Designing a minibinder against FliW

The site on the flagellar assembly factor FliW, from Myxococcota, poses a mixed chemical problem. Its strands and loops present aromatic and aliphatic side chains alongside charged groups and exposed backbone, so a binder has to cover greasy surface without stranding polar atoms away from water.

The target sequence was: MIRIKSTRFGDVEVADEAVIEFDQGVFGFPREKEFVLLEHPDSDDFGYLQSTRTSWLAFPVMDATLLAPAYPVPSPSVIAEAAGLGDEELAMLLILIADAQGSIEVNLLAPLVIDLKTRRGAQVMLDPTRYSARFPLRKGSSSEAAHG

The starting minibinder, 93 residues long, was: QEYVLYYFDGGRPVRVPVDNRRVAEIIRDTYRRLERVEGLDLEQWLALYANELGAELMARGLPFDEETFELVYQFFSGEMRELLSRYRDQFLQ

Structure prediction before any mutation:
Amino acid sequence: MIRIKSTRFGDVEVADEAVIEFDQGVFGFPREKEFVLLEHPDSDDFGYLQSTRTSWLAFPVMDATLLAPAYPVPSPSVIAEAAGLGDEELAMLLILIADAQGSIEVNLLAPLVIDLKTRRGAQVMLDPTRYSARFPLRKGSSSEAAHG
Amino acid sequence: QEYVLYYFDGGRPVRVPVDNRRVAEIIRDTYRRLERVEGLDLEQWLALYANELGAELMARGLPFDEETFELVYQFFSGEMRELLSRYRDQFLQ
């Protein structure tokens, strides 16, 4: 068990295996190399990628599979190649941003990819002519209607 | 070295070297996309800002180096500038 500090969650104990190694950090934070995924207390669909070393640093994220098939999410093999990771048992997480009206956008341009077998992650840059850094989630779609 | 004055909406002019005009535009445009985000404390907002700025710079082959950090620092004022100073080492290689 590892104890981490989070300004959002307080003191949290996680299994040693829960730590994800980001050898290159994430964009804007190249020295942040260890994160854990913490679940949102009010939803199973959202969580926070929390730094183990920097208590204020966490990113709200969602699993990219929640957007399928209505949204242009790249295939696992494309992601694995871009990330320099294996192509089995990948999770892809998208950073969330809420606007002033409470509408939610996701960053499809720079997803977070986790190899679940090795517990290694990367933030990858996709083709900006194909993927938006600010992709709006649409209310009223069949998969998103109950979300909110 | 030549400079341009870069004006932000309702804001202060920033002296930007001509070679860094592209970076200054990305800094400003990223701020404009995030300036109306609510429900975040300032540190949470800074984390999203820096991640998005880093991604936009990477997409254009531009480094998030010490010179870029200085432009970001000059763009902000008040409490945000104090946070940037406090957390400088988290942003730099």
């Amino acid at each position: 068990m590892i104890r981490i500090k989070s300004t959002r969650f307080g003191d949290v104990e996680v299994a040693d295996e829960a730590v994800i190694e980001f050898d290159q950090g994430v964009f804007g934070f190249p020295r942040e190399k260890e994160f854990v995924l913490l679940e949102h207390p009010d939803s199973d669909d959202f969580g926070y990628l929390q730094s183990t070393r920097t208590s204020w640093l966490a990113f709200p994220v969602m699993d990219a599979t929640l957007l399928a098939p209505a949204y242009p999410v790249p295939s696992p093999s494309v992601i694995a190649e871009a990330a320099g990771l294996g192509d089995e048992e990948l999770a892809m997480l998208l950073i969330l941003i809420a606007d002033a009206q409470g509408s939610i956008e996701v960053n499809l341009l720079a997803p977070l990819v986790i190899d679940l077998k090795t517990r290694r992650g990367a933030q990858v840059m996709l083709d900006p002519t194909r993927y938006s850094a600010r992709f709006p989630l649409r209310k009223g779609s069949s998969s998103e209607a109950a979300h909110g | 070295q030549e400079y341009v004055l870069y004006y932000f909406d309702g804001g202060r002019p920033v002296r930007v070297p001509v070679d860094n005009r592209r970076v200054a535009e990305i800094i400003r445009d990223t701020y404009r996309r995030l300036e109306r985000v609510e429900g975040l404390d300032l540190e949470q907002w800074l984390a999203l800002y820096a991640n998005e700025l880093g991604a936009e710079l990477m997409a254009r082959g531009l480094p998030f180096d010490e010179e870029t950090f200085e432009l970001v620092y000059q763009f902000f004022s008040g409490e945000m500038r104090e946070l940037l100073s406090r957390y400088r080492d988290q942003f730099l290689q």

All structures and binding outcomes here were computed, and none was measured.

At the start, the binder's second helix lay across FliW's Phe27, Phe29, Trp56, Phe59 and Met125. Its first helix and the following loop met the target's Ile97, Ala100 and Arg134, while its tail ran past the target's Pro30 and Arg31. Each trial changed the incumbent, the best design up to that point.

The first trial, L48K, replaced a second-helix leucine that grazed FliW's Phe59, Pro60, Ile95 and Leu96. It was predicted to impair binding severely. No reliable pose emerged, plausibly because this nonpolar patch offered nothing to compensate a buried charge.

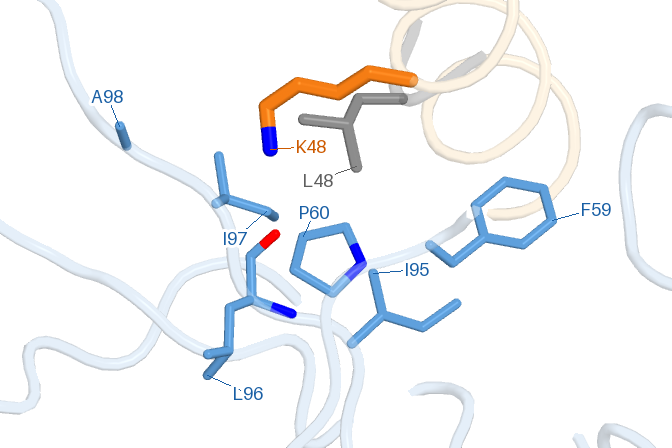
L48K is shown near FliW's Phe59, Pro60 and Ile95, with the old side chain gray, the new one orange and target residues blue. Dashes in these pictures mark polar contacts in a single prediction; the discussion ignores those that don't recur across predictions.

R33H changed a first-helix arginine that lay against the target's Arg134 and made a backbone hydrogen bond with it. The variant came out ahead in the prediction and became the incumbent. Histidine kept the packing and hydrogen-bonded to FliW's Glu105 and Arg134, although the binder's Gln90 left the target's Phe29. A largely neutral ring probably made a better neighbor for arginine than another positive charge did.

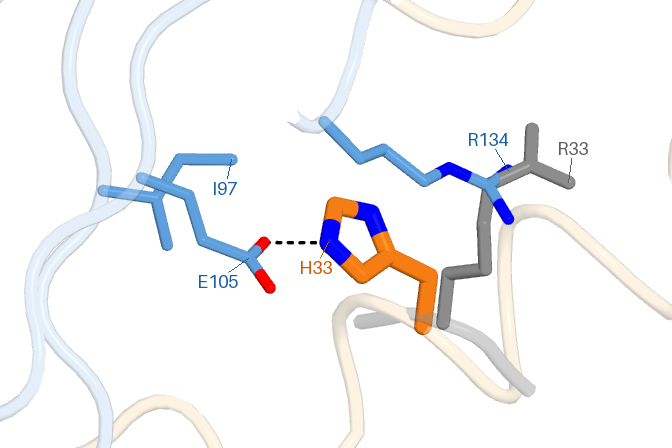
R33H is shown with the target's Ile97, Glu105 and Arg134.

A50V enlarged a second-helix alanine resting on FliW's Phe29. It was predicted to improve binding and was carried forward. Valine reached the target's Gly28 as well, suggesting that its extra methyl groups filled spare room against that loop.

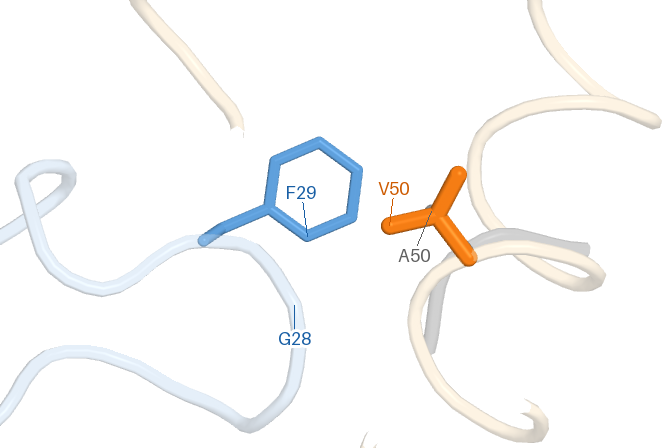
A50V is shown beside FliW's Gly28 and Phe29.

Farther along that helix, A55L replaced an alanine touching the target's Phe27. It scored about level with the incumbent and was not kept. Leucine added FliW's Leu109, Ala110 and Met125 to its contacts, but the binder's Ala59 lost the target's Pro128, so gains and losses may have cancelled.

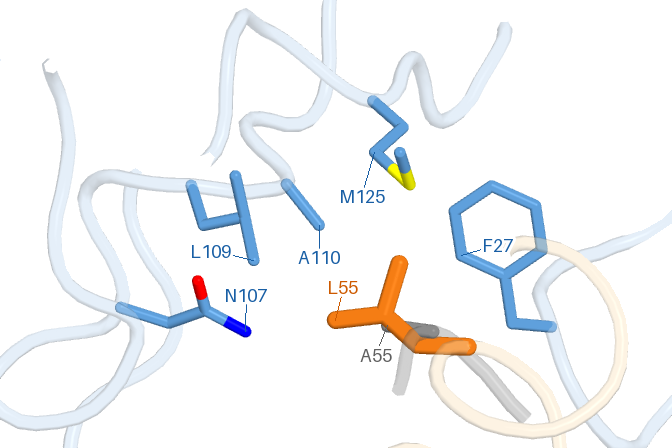
A55L is shown among the target's Phe27, Leu109, Ala110 and Met125.

L48H returned to the binder's Leu48, which now leaned on FliW's Ile97. The result was a far poorer predicted binder. Histidine touched the target's Pro60 and Ile97, while the binder's Leu34 lost its hold on that isoleucine. Together with the lysine result, this suggested a position intolerant of polar groups.

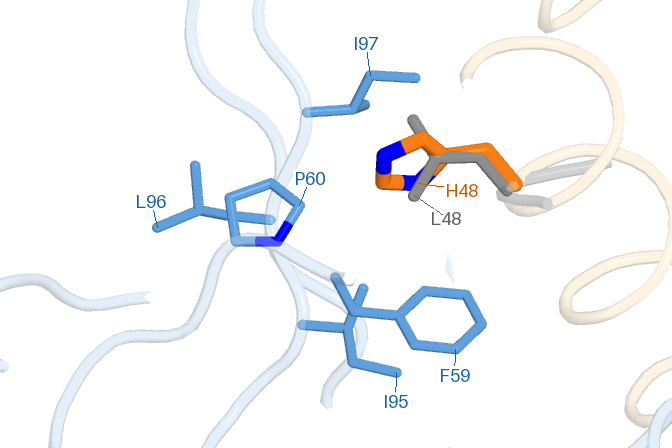
L48H is shown with FliW's Phe59, Pro60 and Ile97.

In the tail, L92H replaced a leucine in marginal contact with the target's Pro30 and Arg31. It scored below the incumbent. Histidine made the same faint contacts, which left the loss unexplained.

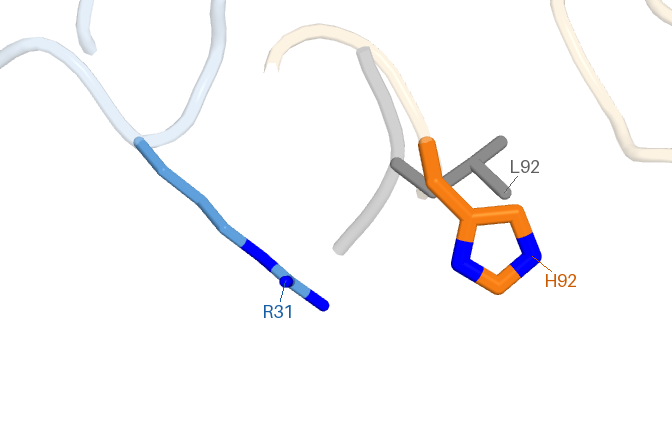
L92H is shown beside the target's Arg31.

E38D shortened a glutamate that touched FliW's Ala100 from the loop after the first helix. Predicted binding was essentially unchanged, and glutamate stayed. Aspartate kept that contact and added a hydrogen bond between its backbone and that of the target's Ala98; either acid apparently served.

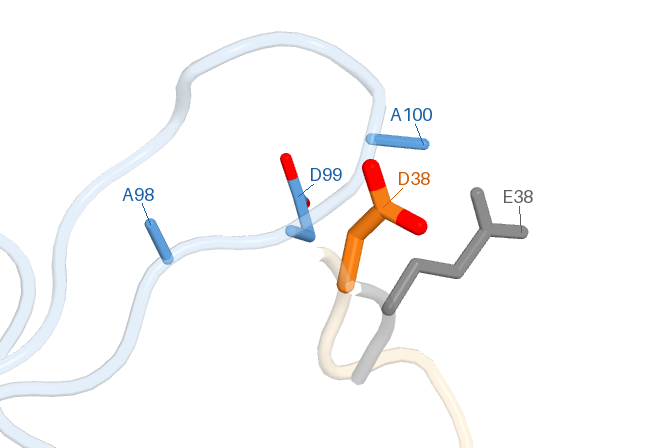
E38D is shown with FliW's Ala98, Asp99 and Ala100.

F64Y added a hydroxyl to a loop phenylalanine lying against the target's Gly28. It came out far behind in the prediction. Tyrosine touched the same glycine, so the contacts gave no explanation, though the hydroxyl may have been buried without a partner.

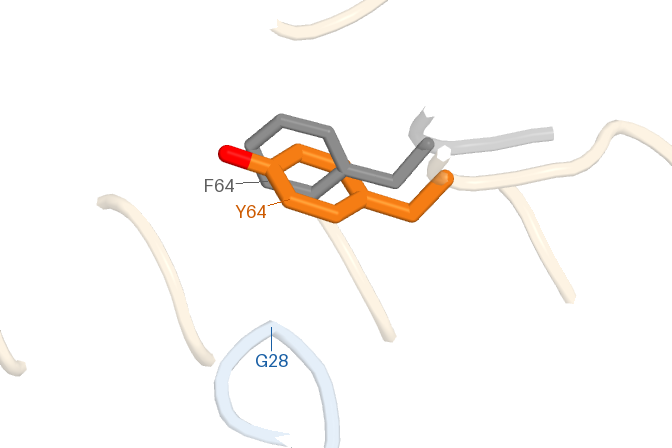
F64Y is shown next to the target's Gly28.

A59G removed a second-helix methyl group that sat against FliW's Met125 and Pro128. The variant was much less likely to bind, by the model. Glycine scarcely reached either residue, and the binder's Ala55 came off the target's Phe27. Lost packing and a more flexible helix probably both contributed.

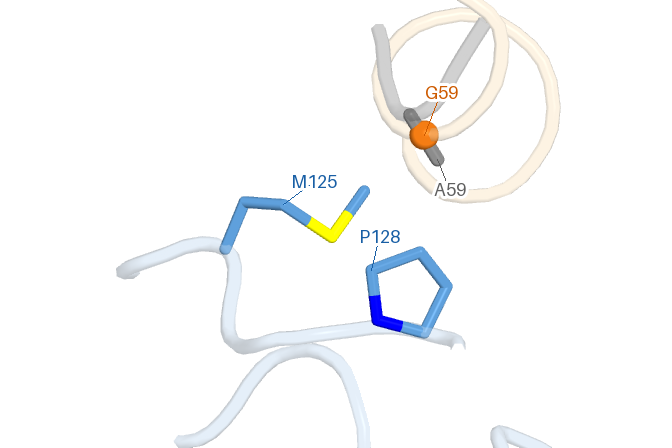
A59G is shown with FliW's Met125 and Pro128.

E52K reversed the charge of a second-helix glutamate that touched the target's Ala133 and formed a salt bridge with its Arg134. It scored far below the incumbent. Lysine hydrogen-bonded to that alanine's backbone but put positive charge beside the arginine, most likely turning attraction into repulsion.

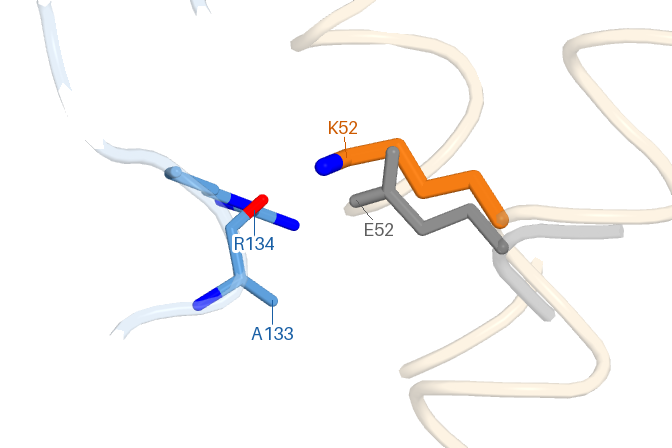
E52K is shown beside the target's Ala133 and Arg134.

Early in the same helix, E43V replaced a glutamate lying on FliW's Trp56. It was predicted to impair binding. Valine still met the tryptophan, so the cause was unclear; a branched side chain may have suited this end of the helix less well.

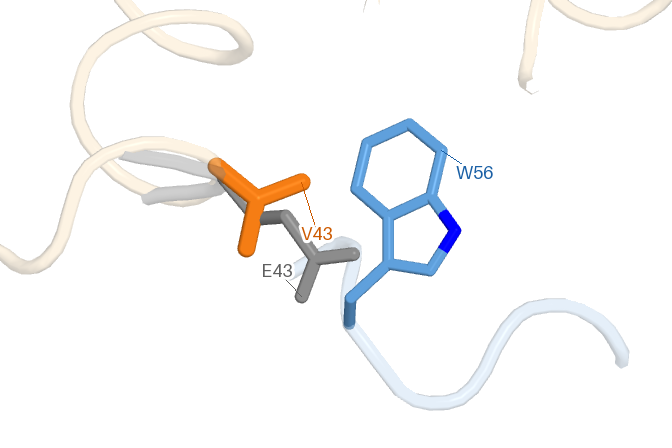
E43V is shown with FliW's Trp56.

D29M changed a first-helix aspartate that only brushed the target's Arg134. This made a poorer predicted binder. Methionine was just as peripheral, while the binder's Asp41 and Gln44 gained polar contacts with FliW's Arg8 and the binder's Glu38 left FliW's Ala100. These mixed shifts offered no clear cause.

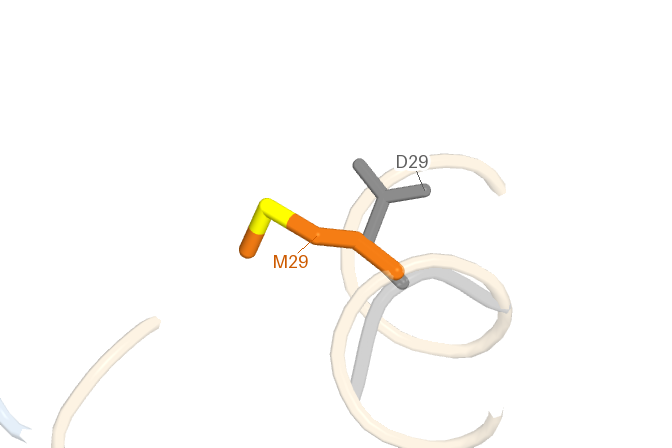
D29M is shown with no target residue near enough to draw.

L34E put an acid in place of a first-helix leucine resting on the target's Ile97. It fell far behind in the prediction. Glutamate found no stable partner, and the binder's His33, Val37 and Glu38 all lost packing. New polar contacts formed nearby, but apparently could not make up for the disrupted hydrophobic patch.

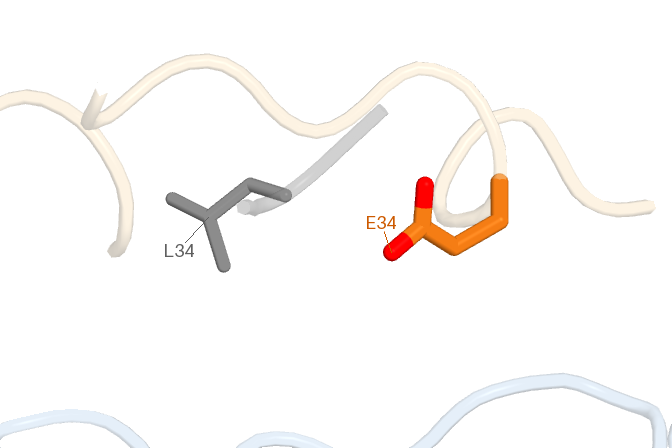
L34E is shown with the old binder laid onto the new pose and no target residue near enough to draw.

G54A added a methyl to a second-helix glycine that skimmed FliW's Phe27 and Gly28. It scored above the incumbent and replaced it. Alanine settled against that phenylalanine, and the target's Arg134 gained a hydrogen bond from the binder's Thr30 and a salt bridge from the binder's Glu56. The methyl probably both filled a gap and steadied the helix.

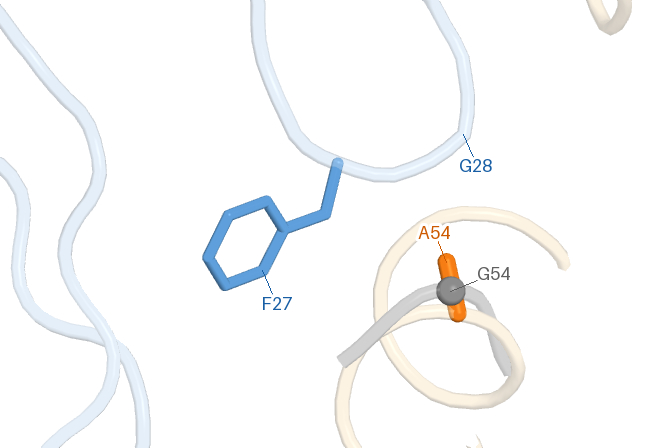
G54A is shown beside the target's Phe27 and Gly28.

In the fourth helix, Q90Y replaced a glutamine loosely bordering several target residues, including Phe29, Glu32 and Trp56. The prediction hardly moved, and the substitution was not retained. Tyrosine packed against those residues and hydrogen-bonded to the glutamate, but the binder's tail lost contacts with FliW's Pro30 and Arg31, perhaps offsetting the gain.

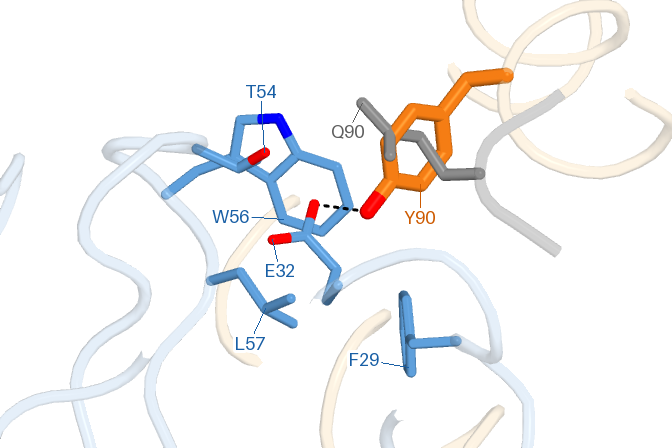
Q90Y is shown among FliW's Phe29, Glu32 and Trp56.

L40Q changed a loop leucine at the edge of the target's Arg8. The variant was less likely to bind, by the model. Glutamine held no lasting contact, and other binder residues lost interactions with FliW's Ile97 and Arg134. The leucine may have braced the binder's own fold.

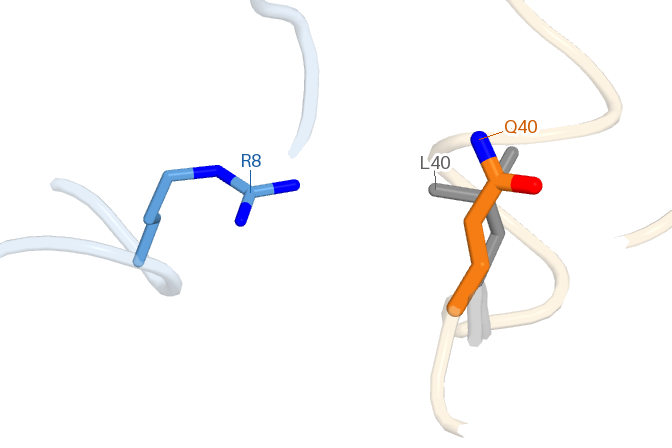
L40Q is shown near the target's Arg8.

D29P revisited the binder's Asp29, still only grazing FliW's Arg134. It was predicted to impair binding greatly. Proline was equally peripheral, but the binder's Glu56 lost its salt bridge to that arginine. Since methionine also lost ground, the aspartate's charge may have mattered, with proline probably adding helix distortion.

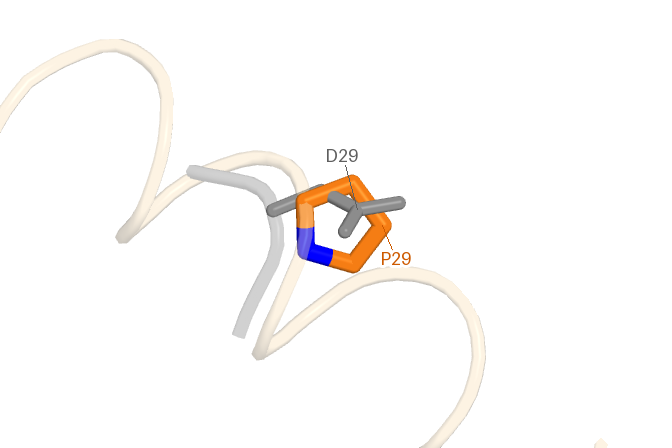
D29P is shown without target residues, none being close enough to draw.

The best design combined R33H, A50V and G54A. It was a far better predicted binder than the start, with a confidently modelled interface.

Its sequence was: QEYVLYYFDGGRPVRVPVDNRRVAEIIRDTYRHLERVEGLDLEQWLALYVNELAAELMARGLPFDEETFELVYQFFSGEMRELLSRYRDQFLQ

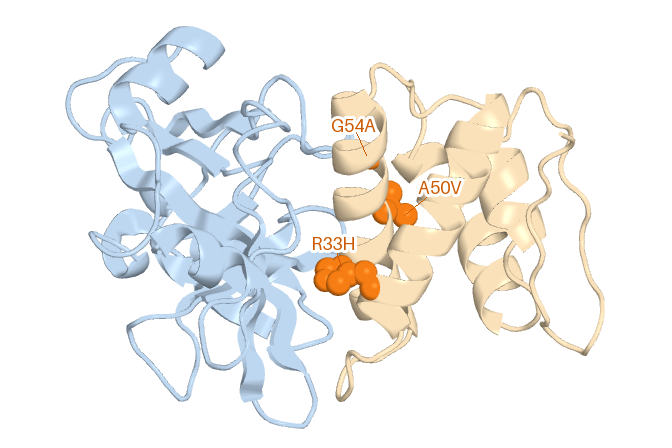
The final complex is shown with FliW pale blue, the binder pale orange and the side chains changed by R33H, A50V and G54A as orange spheres.

The predictions favored a second helix presenting compact nonpolar side chains: Val50 and Ala54 against FliW's loop from Phe27 to Phe29, and Ala59 against its Pro128. In the same helix, Asn51 hydrogen-bonded to the target's Gln123 and Phe27 backbone, though it was never varied. The binder's Leu34 and Leu48 suited the greasy surface around FliW's Ile97 and Pro60. Near the target's Arg134, the preferred binder residues were histidine at 33 and an acid at 52, supported by Thr30 and Glu56.

The predictions disfavored polar replacements for the binder's leucines, positive charge at 52, glycine at 59, proline or methionine at 29, valine at 43 and tyrosine in place of Phe64. Larger side chains at 55 and 90 added contacts without predicted benefit, so the model favored small additions that filled gaps while preserving the neighboring packing.